# Changes to a nanobody against an HTH iclR-type domain-containing protein

Target, an HTH iclR-type domain-containing protein: MVRKVDQTKINKILEALKKHPEGTYVSQISRETNLAKTTVSYLINTKLKDKIQEIILGEKGLFKILKLKT

Starting nanobody, numbered sequentially: QVQLVESGGGLVQAGGSLRLSCAVSGRTSSIEVMGWFRQAPGKEREFVATILWSDGITLYADSVKGRFTISRDTAKNMVFLQMNSLKIEDTALYYCAVALRDSSGSSSRIHLPLYWGQGTQVTVSS

All structures and binding outcomes described here are computed predictions, not measurements.

## Ser106→Gly

Ser106→Gly presumably leaves binding on par with the starting design, which is retained. The CDR3 serine only grazes target Gln53, and glycine makes no lasting contact, so there seems little to lose.

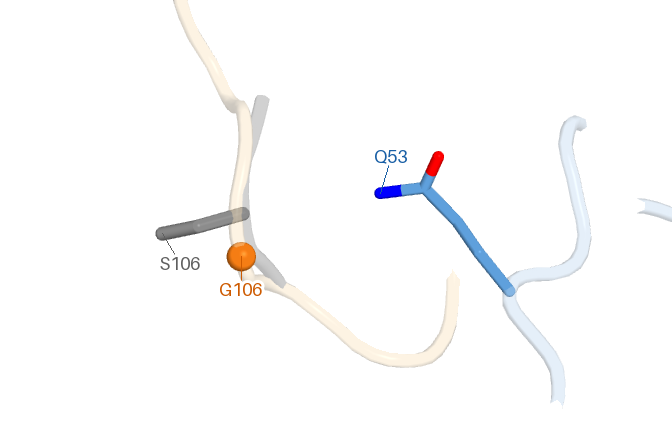
Ser106→Gly near target Gln53, with the old side chain gray, the new one orange and target residues blue. Dashes in these pictures mark polar contacts in a single prediction; the text goes by what most predictions agree on, which may be fewer bonds.

## Leu52→Val, Leu59→Ile and Ser107→His

Leu52→Val, Leu59→Ile and Ser107→His likely make a looser binder than the starting design and are discarded. In CDR2, Leu52 rests against target Gly23, Tyr25 and Ile65, and Leu59 against Tyr25. In CDR3, the Ser107 backbone hydrogen-bonds to target Gln53. The mutant cannot be docked reliably, leaving the responsible change unknown.

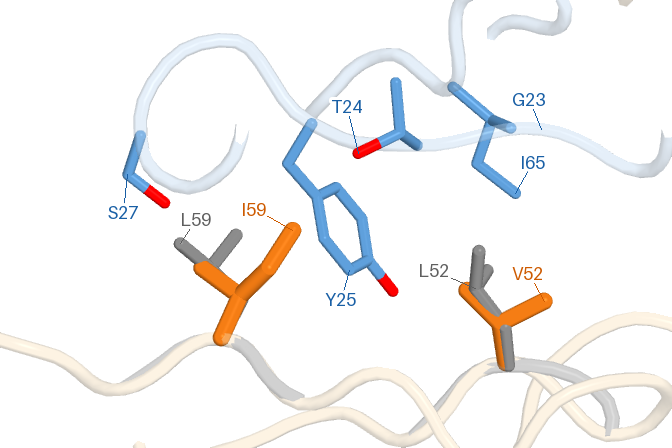
Leu52→Val and Leu59→Ile, overlaid on the earlier pose near target Gly23, Tyr25 and Ile65.

## Leu52→His, Arg109→Gly and Leu112→Trp

Applied to the starting design, Leu52→His, Arg109→Gly and Leu112→Trp are predicted to disfavor binding and are dropped. Besides replacing Leu52, they remove the CDR3 arginine's salt bridge to target Glu54 and add bulk where Leu112 meets target Ile55 and Leu57. Any of these could matter, but the mutant's position on the target is uncertain.

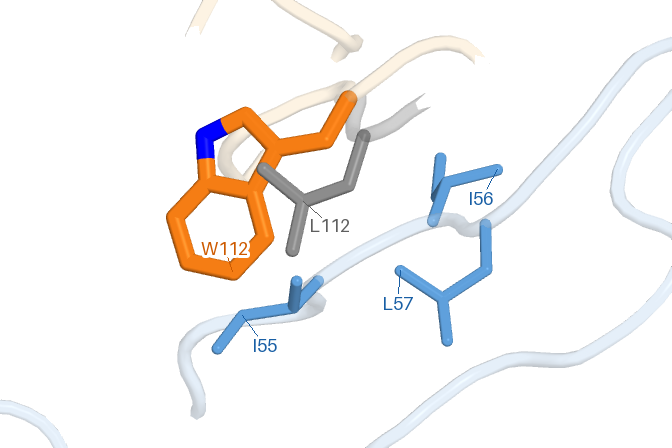
Leu112→Trp beside target Ile55, Ile56 and Leu57.

## Ile57→Leu, Ser106→Asn and Ser107→Glu

The mutant with Ile57→Leu, Ser106→Asn and Ser107→Glu is predicted to outperform the starting design and becomes the best design so far. In CDR2, Leu57 keeps isoleucine's contacts with target His20, Tyr25 and Gln28 and adds Thr24. Asn106 reaches beyond the old serine to target Lys69 and hydrogen-bonds to the Thr70 backbone. Glu107 preserves the backbone bond to target Gln53. Either loop could supply the gain.

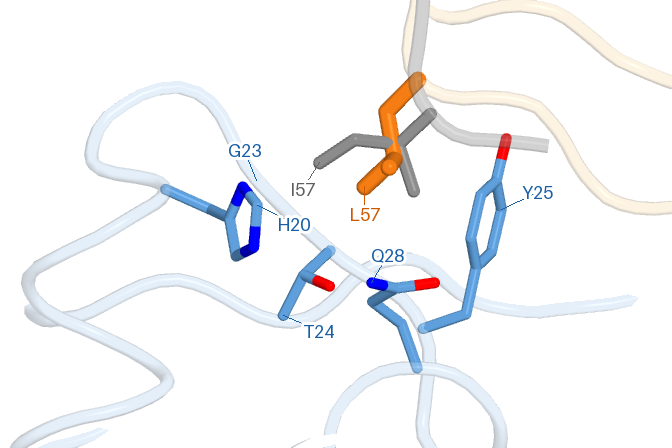
Ile57→Leu among target His20, Thr24, Tyr25 and Gln28.

## Ile51→Leu and His111→Arg

Ile51→Leu and His111→Arg presumably leave binding level with the best design so far and are not kept. Either residue at CDR2 position 51 merely brushes target Tyr25. In CDR3, arginine lies against target Ile56 as histidine does, with no salt bridge for its charge.

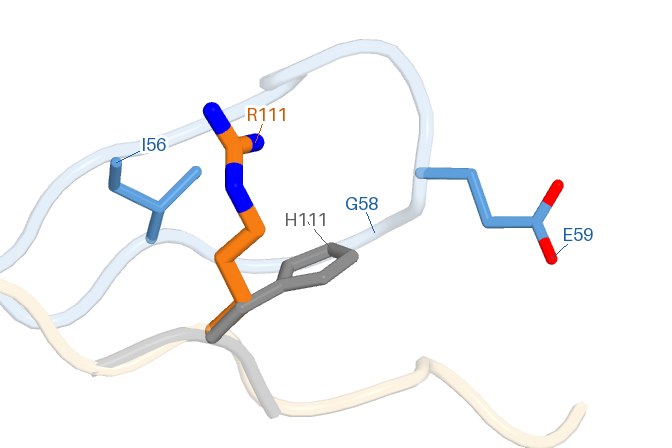
His111→Arg near target Ile56, Gly58 and Glu59.

## Leu52→Asp

Leu52→Asp likely gives a far looser binder than the best design so far and is discarded. No dependable binding arrangement emerges. Leucine covers a largely nonpolar patch at target Gly23, Tyr25 and Ile65, where burying a carboxylate is probably costly, particularly with target Glu22 nearby.

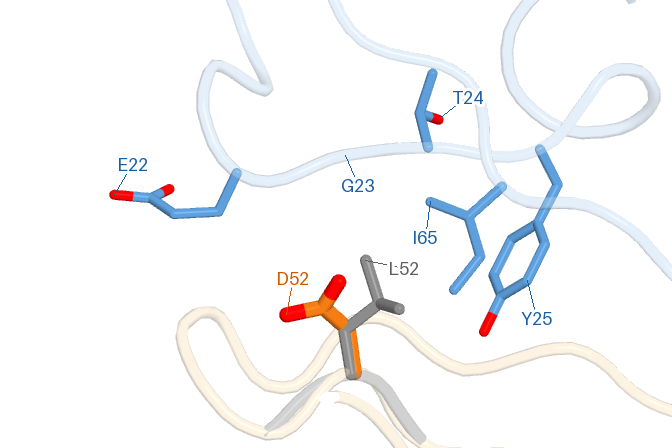
Leu52→Asp, overlaid on the earlier pose near target Glu22, Gly23, Tyr25 and Ile65.

## Ser54→Arg and His111→Tyr

Applied to the best design so far, Ser54→Arg and His111→Tyr are predicted to favor binding, and both are carried forward. The CDR2 serine simply touches target Glu22, whereas arginine also forms a salt bridge with it, despite the like charge of target Lys67 nearby. Tyr111 maintains the contact with target Ile56. The charge pair is a plausible cause, though this mutant cannot separate the changes.

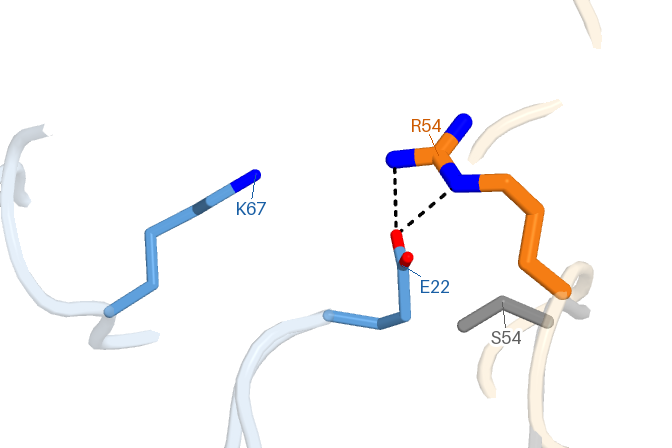
Ser54→Arg near target Glu22 and Lys67.

## Thr50→Tyr, Arg54→Trp and Ser108→Gln

The mutant with Thr50→Tyr, Arg54→Trp and Ser108→Gln is predicted to perform far worse than the best design so far and is dropped. In CDR2, Tyr50 trades threonine's hydrogen bond to target Tyr25 for one to the Glu22 backbone, while Trp54 gives up the salt bridge and finds no stable partner. In CDR3, Gln108 keeps its backbone pairing with target Glu54 but loses serine's hydrogen bond to Lys69. The binder also shifts, so the penalty may be shared.

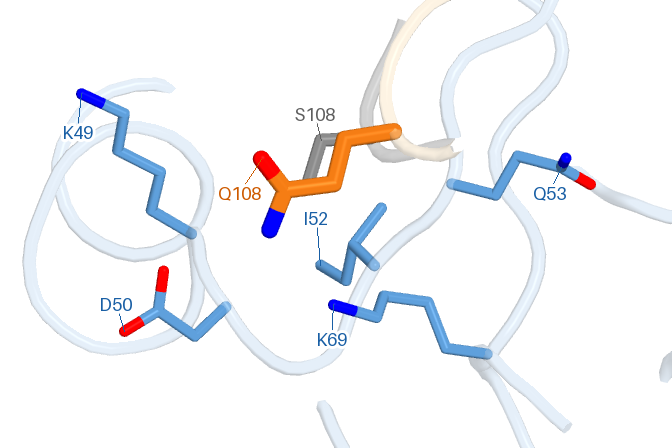
Ser108→Gln near target Ile52, Gln53 and Lys69.

## Leu57→Tyr, Leu59→Val and Pro113→Ala

For binding, Leu57→Tyr, Leu59→Val and Pro113→Ala presumably make the nanobody far inferior to the best design so far, which stands. Tyr57 gains a hydrogen bond to target Gln28 but leaves Thr24 and Tyr25. The shorter Val59 retains target Tyr25 but loses Phe63, and CDR3 Ala113 lacks proline's faint contact with target Gly58. Binder Leu52 also parts from Tyr25. Poorer packing around that ring may contribute, as may losing proline's rigidity.

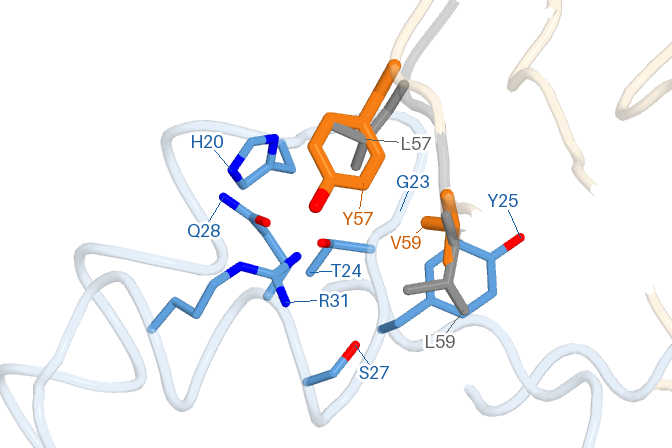
Leu57→Tyr and Leu59→Val near target His20, Thr24, Tyr25 and Gln28.

## Leu112→Phe

Leu112→Phe likely loosens binding relative to the best design so far and is not kept. Phenylalanine still contacts target Ile55 and Leu57 and pairs with the Ile56 backbone, but the backbone bond to Gly58 disappears, as does binder Arg101's hydrogen bond to target Gln53. The ring may be too bulky for CDR3 to lie flush along the target strand.

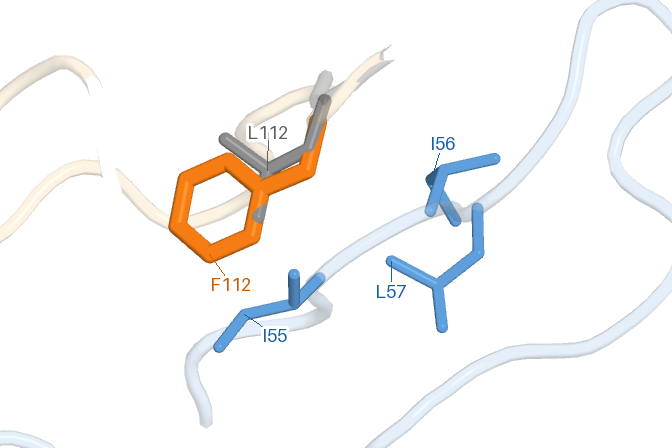
Leu112→Phe beside target Ile55, Ile56 and Leu57.

## Thr58→Asn

Applied to the best design so far, Thr58→Asn is predicted to be binding-neutral and is set aside. Both small polar residues only skim target Tyr25, suggesting that this CDR2 side chain is peripheral.

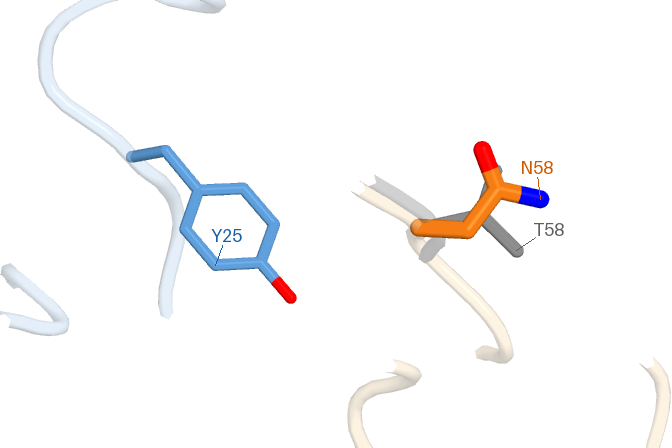
Thr58→Asn near target Tyr25.

## Asn106→Gln and Ile110→Leu

The mutant with Asn106→Gln and Ile110→Leu is predicted to match the best design so far, which is retained. Gln106 preserves the contacts with target Lys69 and Thr70 and adds a hydrogen bond from its backbone to Lys69. Leu110 exchanges side-chain contact with target Gln53 for Ile55, while still pairing with the Glu54 and Ile56 backbone. These conservative changes apparently preserve what matters.

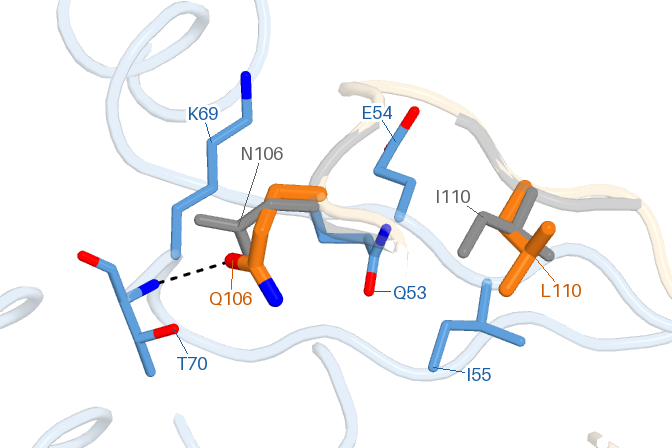
Asn106→Gln and Ile110→Leu near target Gln53, Glu54, Ile55, Lys69 and Thr70.

## Glu107→Gln

Glu107→Gln presumably leaves binding on par with the best design so far and is not adopted. Both residues hydrogen-bond to target Gln53 through their backbone, so the negative charge appears dispensable.

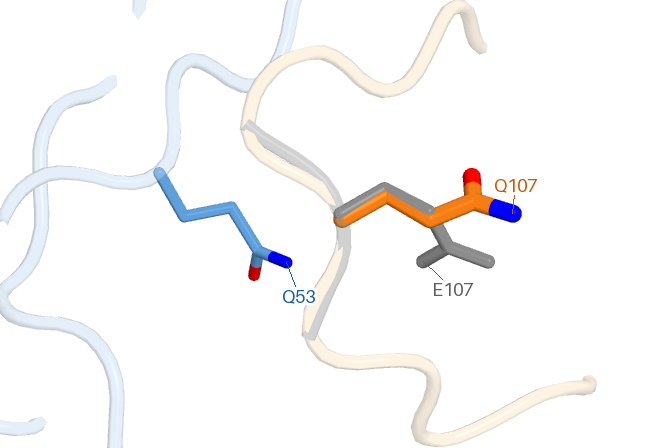
Glu107→Gln near target Gln53.

## Arg54→Thr

Arg54→Thr likely makes a looser binder than the best design so far, so arginine stays. Threonine still touches target Glu22 but cannot form the salt bridge. This isolated change suggests that the charge pair outweighs any repulsion from target Lys67.

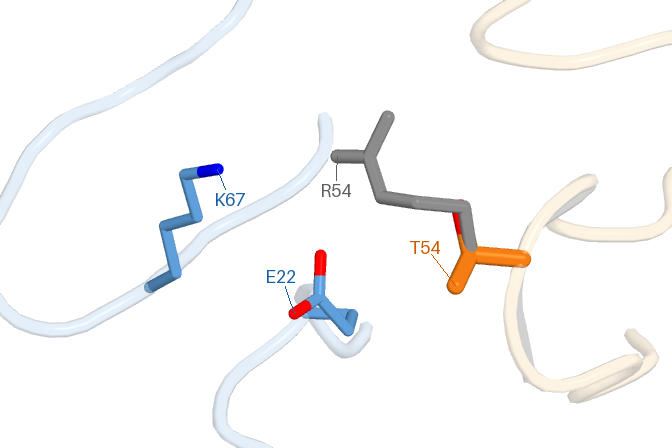
Arg54→Thr near target Glu22 and Lys67.

## Leu52→Glu

Applied to the best design so far, Leu52→Glu is predicted to disfavor binding and is discarded. Glutamate abandons leucine's nonpolar patch for a salt bridge with target Lys67. The binder shifts, losing the Thr50 hydrogen bond to target Tyr25 and the Arg54 packing against target Glu22. Its reach to the lysine may explain why glutamate fares less badly than aspartate.

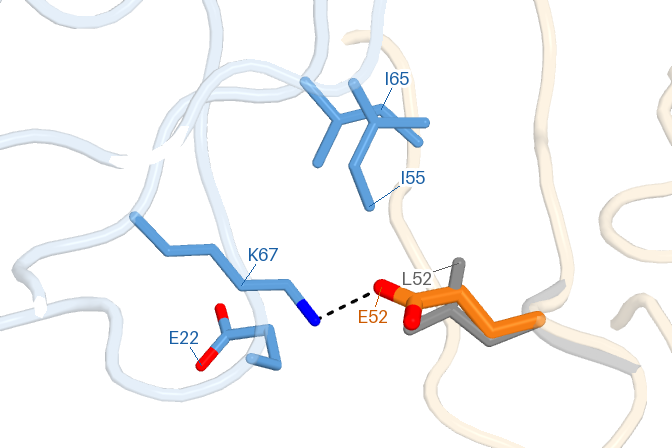
Leu52→Glu near target Glu22, Ile65 and Lys67, with the old binder overlaid on the new pose.

## Glu32→Tyr

The Glu32→Tyr mutant is predicted to outperform the best design so far and replaces it. The CDR1 glutamate scarcely reaches target Ile55, whereas tyrosine lies against Ile55 and Ile65 and hydrogen-bonds to the Glu22 backbone. Binder Arg101 gains a salt bridge to target Glu22, and binder Leu52 trades target Tyr25 and Ile65 for Glu22. The ring probably suits this nonpolar surface better than a carboxylate does.

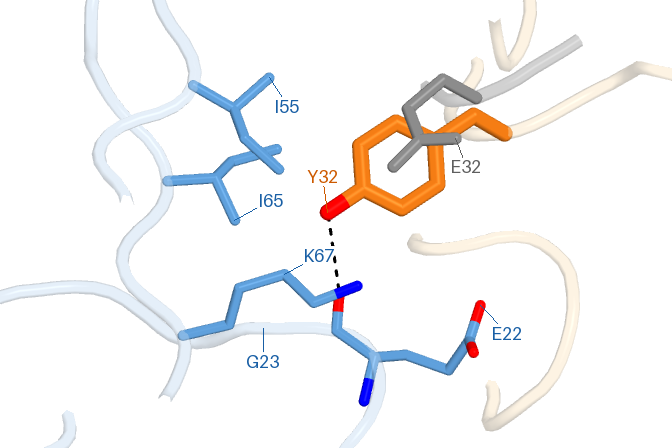
Glu32→Tyr near target Glu22, Ile55 and Ile65.

## Final design

The best design overall carries Glu32→Tyr, Ser54→Arg, Ile57→Leu, Ser106→Asn, Ser107→Glu and His111→Tyr. It is predicted to bind far better than the starting design, with a confidently modelled interface.

Final sequence: QVQLVESGGGLVQAGGSLRLSCAVSGRTSSIYVMGWFRQAPGKEREFVATILWRDGLTLYADSVKGRFTISRDTAKNMVFLQMNSLKIEDTALYYCAVALRDSSGNESRIYLPLYWGQGTQVTVSS

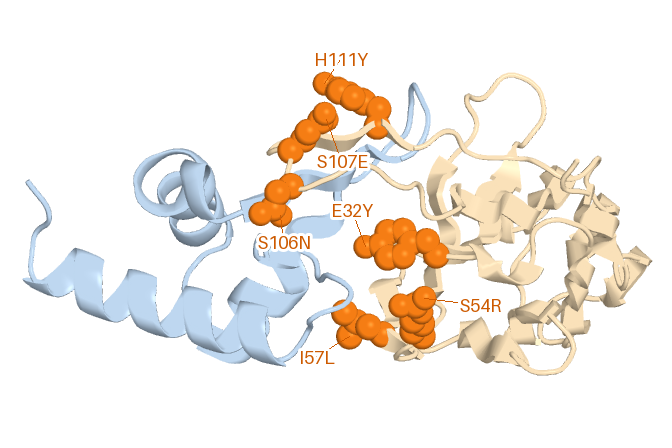
The final complex, with the target pale blue, the binder pale orange and side chains that differ from the start as orange spheres.

## What the target wants from a binder

The predictions favor a CDR3 whose backbone pairs with target Glu54, Ile56 and Gly58 through binder residues 108, 110 and 112, with leucine preferred to phenylalanine at 112. Alongside, binder Arg109 forms a salt bridge with target Glu54, and an amide at 106 reaches target Lys69 and Thr70. Binder positions 58 and 107 tolerate similar polar residues.

Around target Glu22, the predictions favor arginine at binder position 54 and tyrosine at 32, whose ring also covers target Ile55 and Ile65. They favor keeping binder Leu52 beside target Gly23, and Thr50, Leu57 and Leu59 around target Tyr25, although the last three were changed only in combinations.

The changes to avoid are an acid at binder position 52, loss of the positive charge at 54 and, more tentatively, bulky rings at 50, 57 or 112.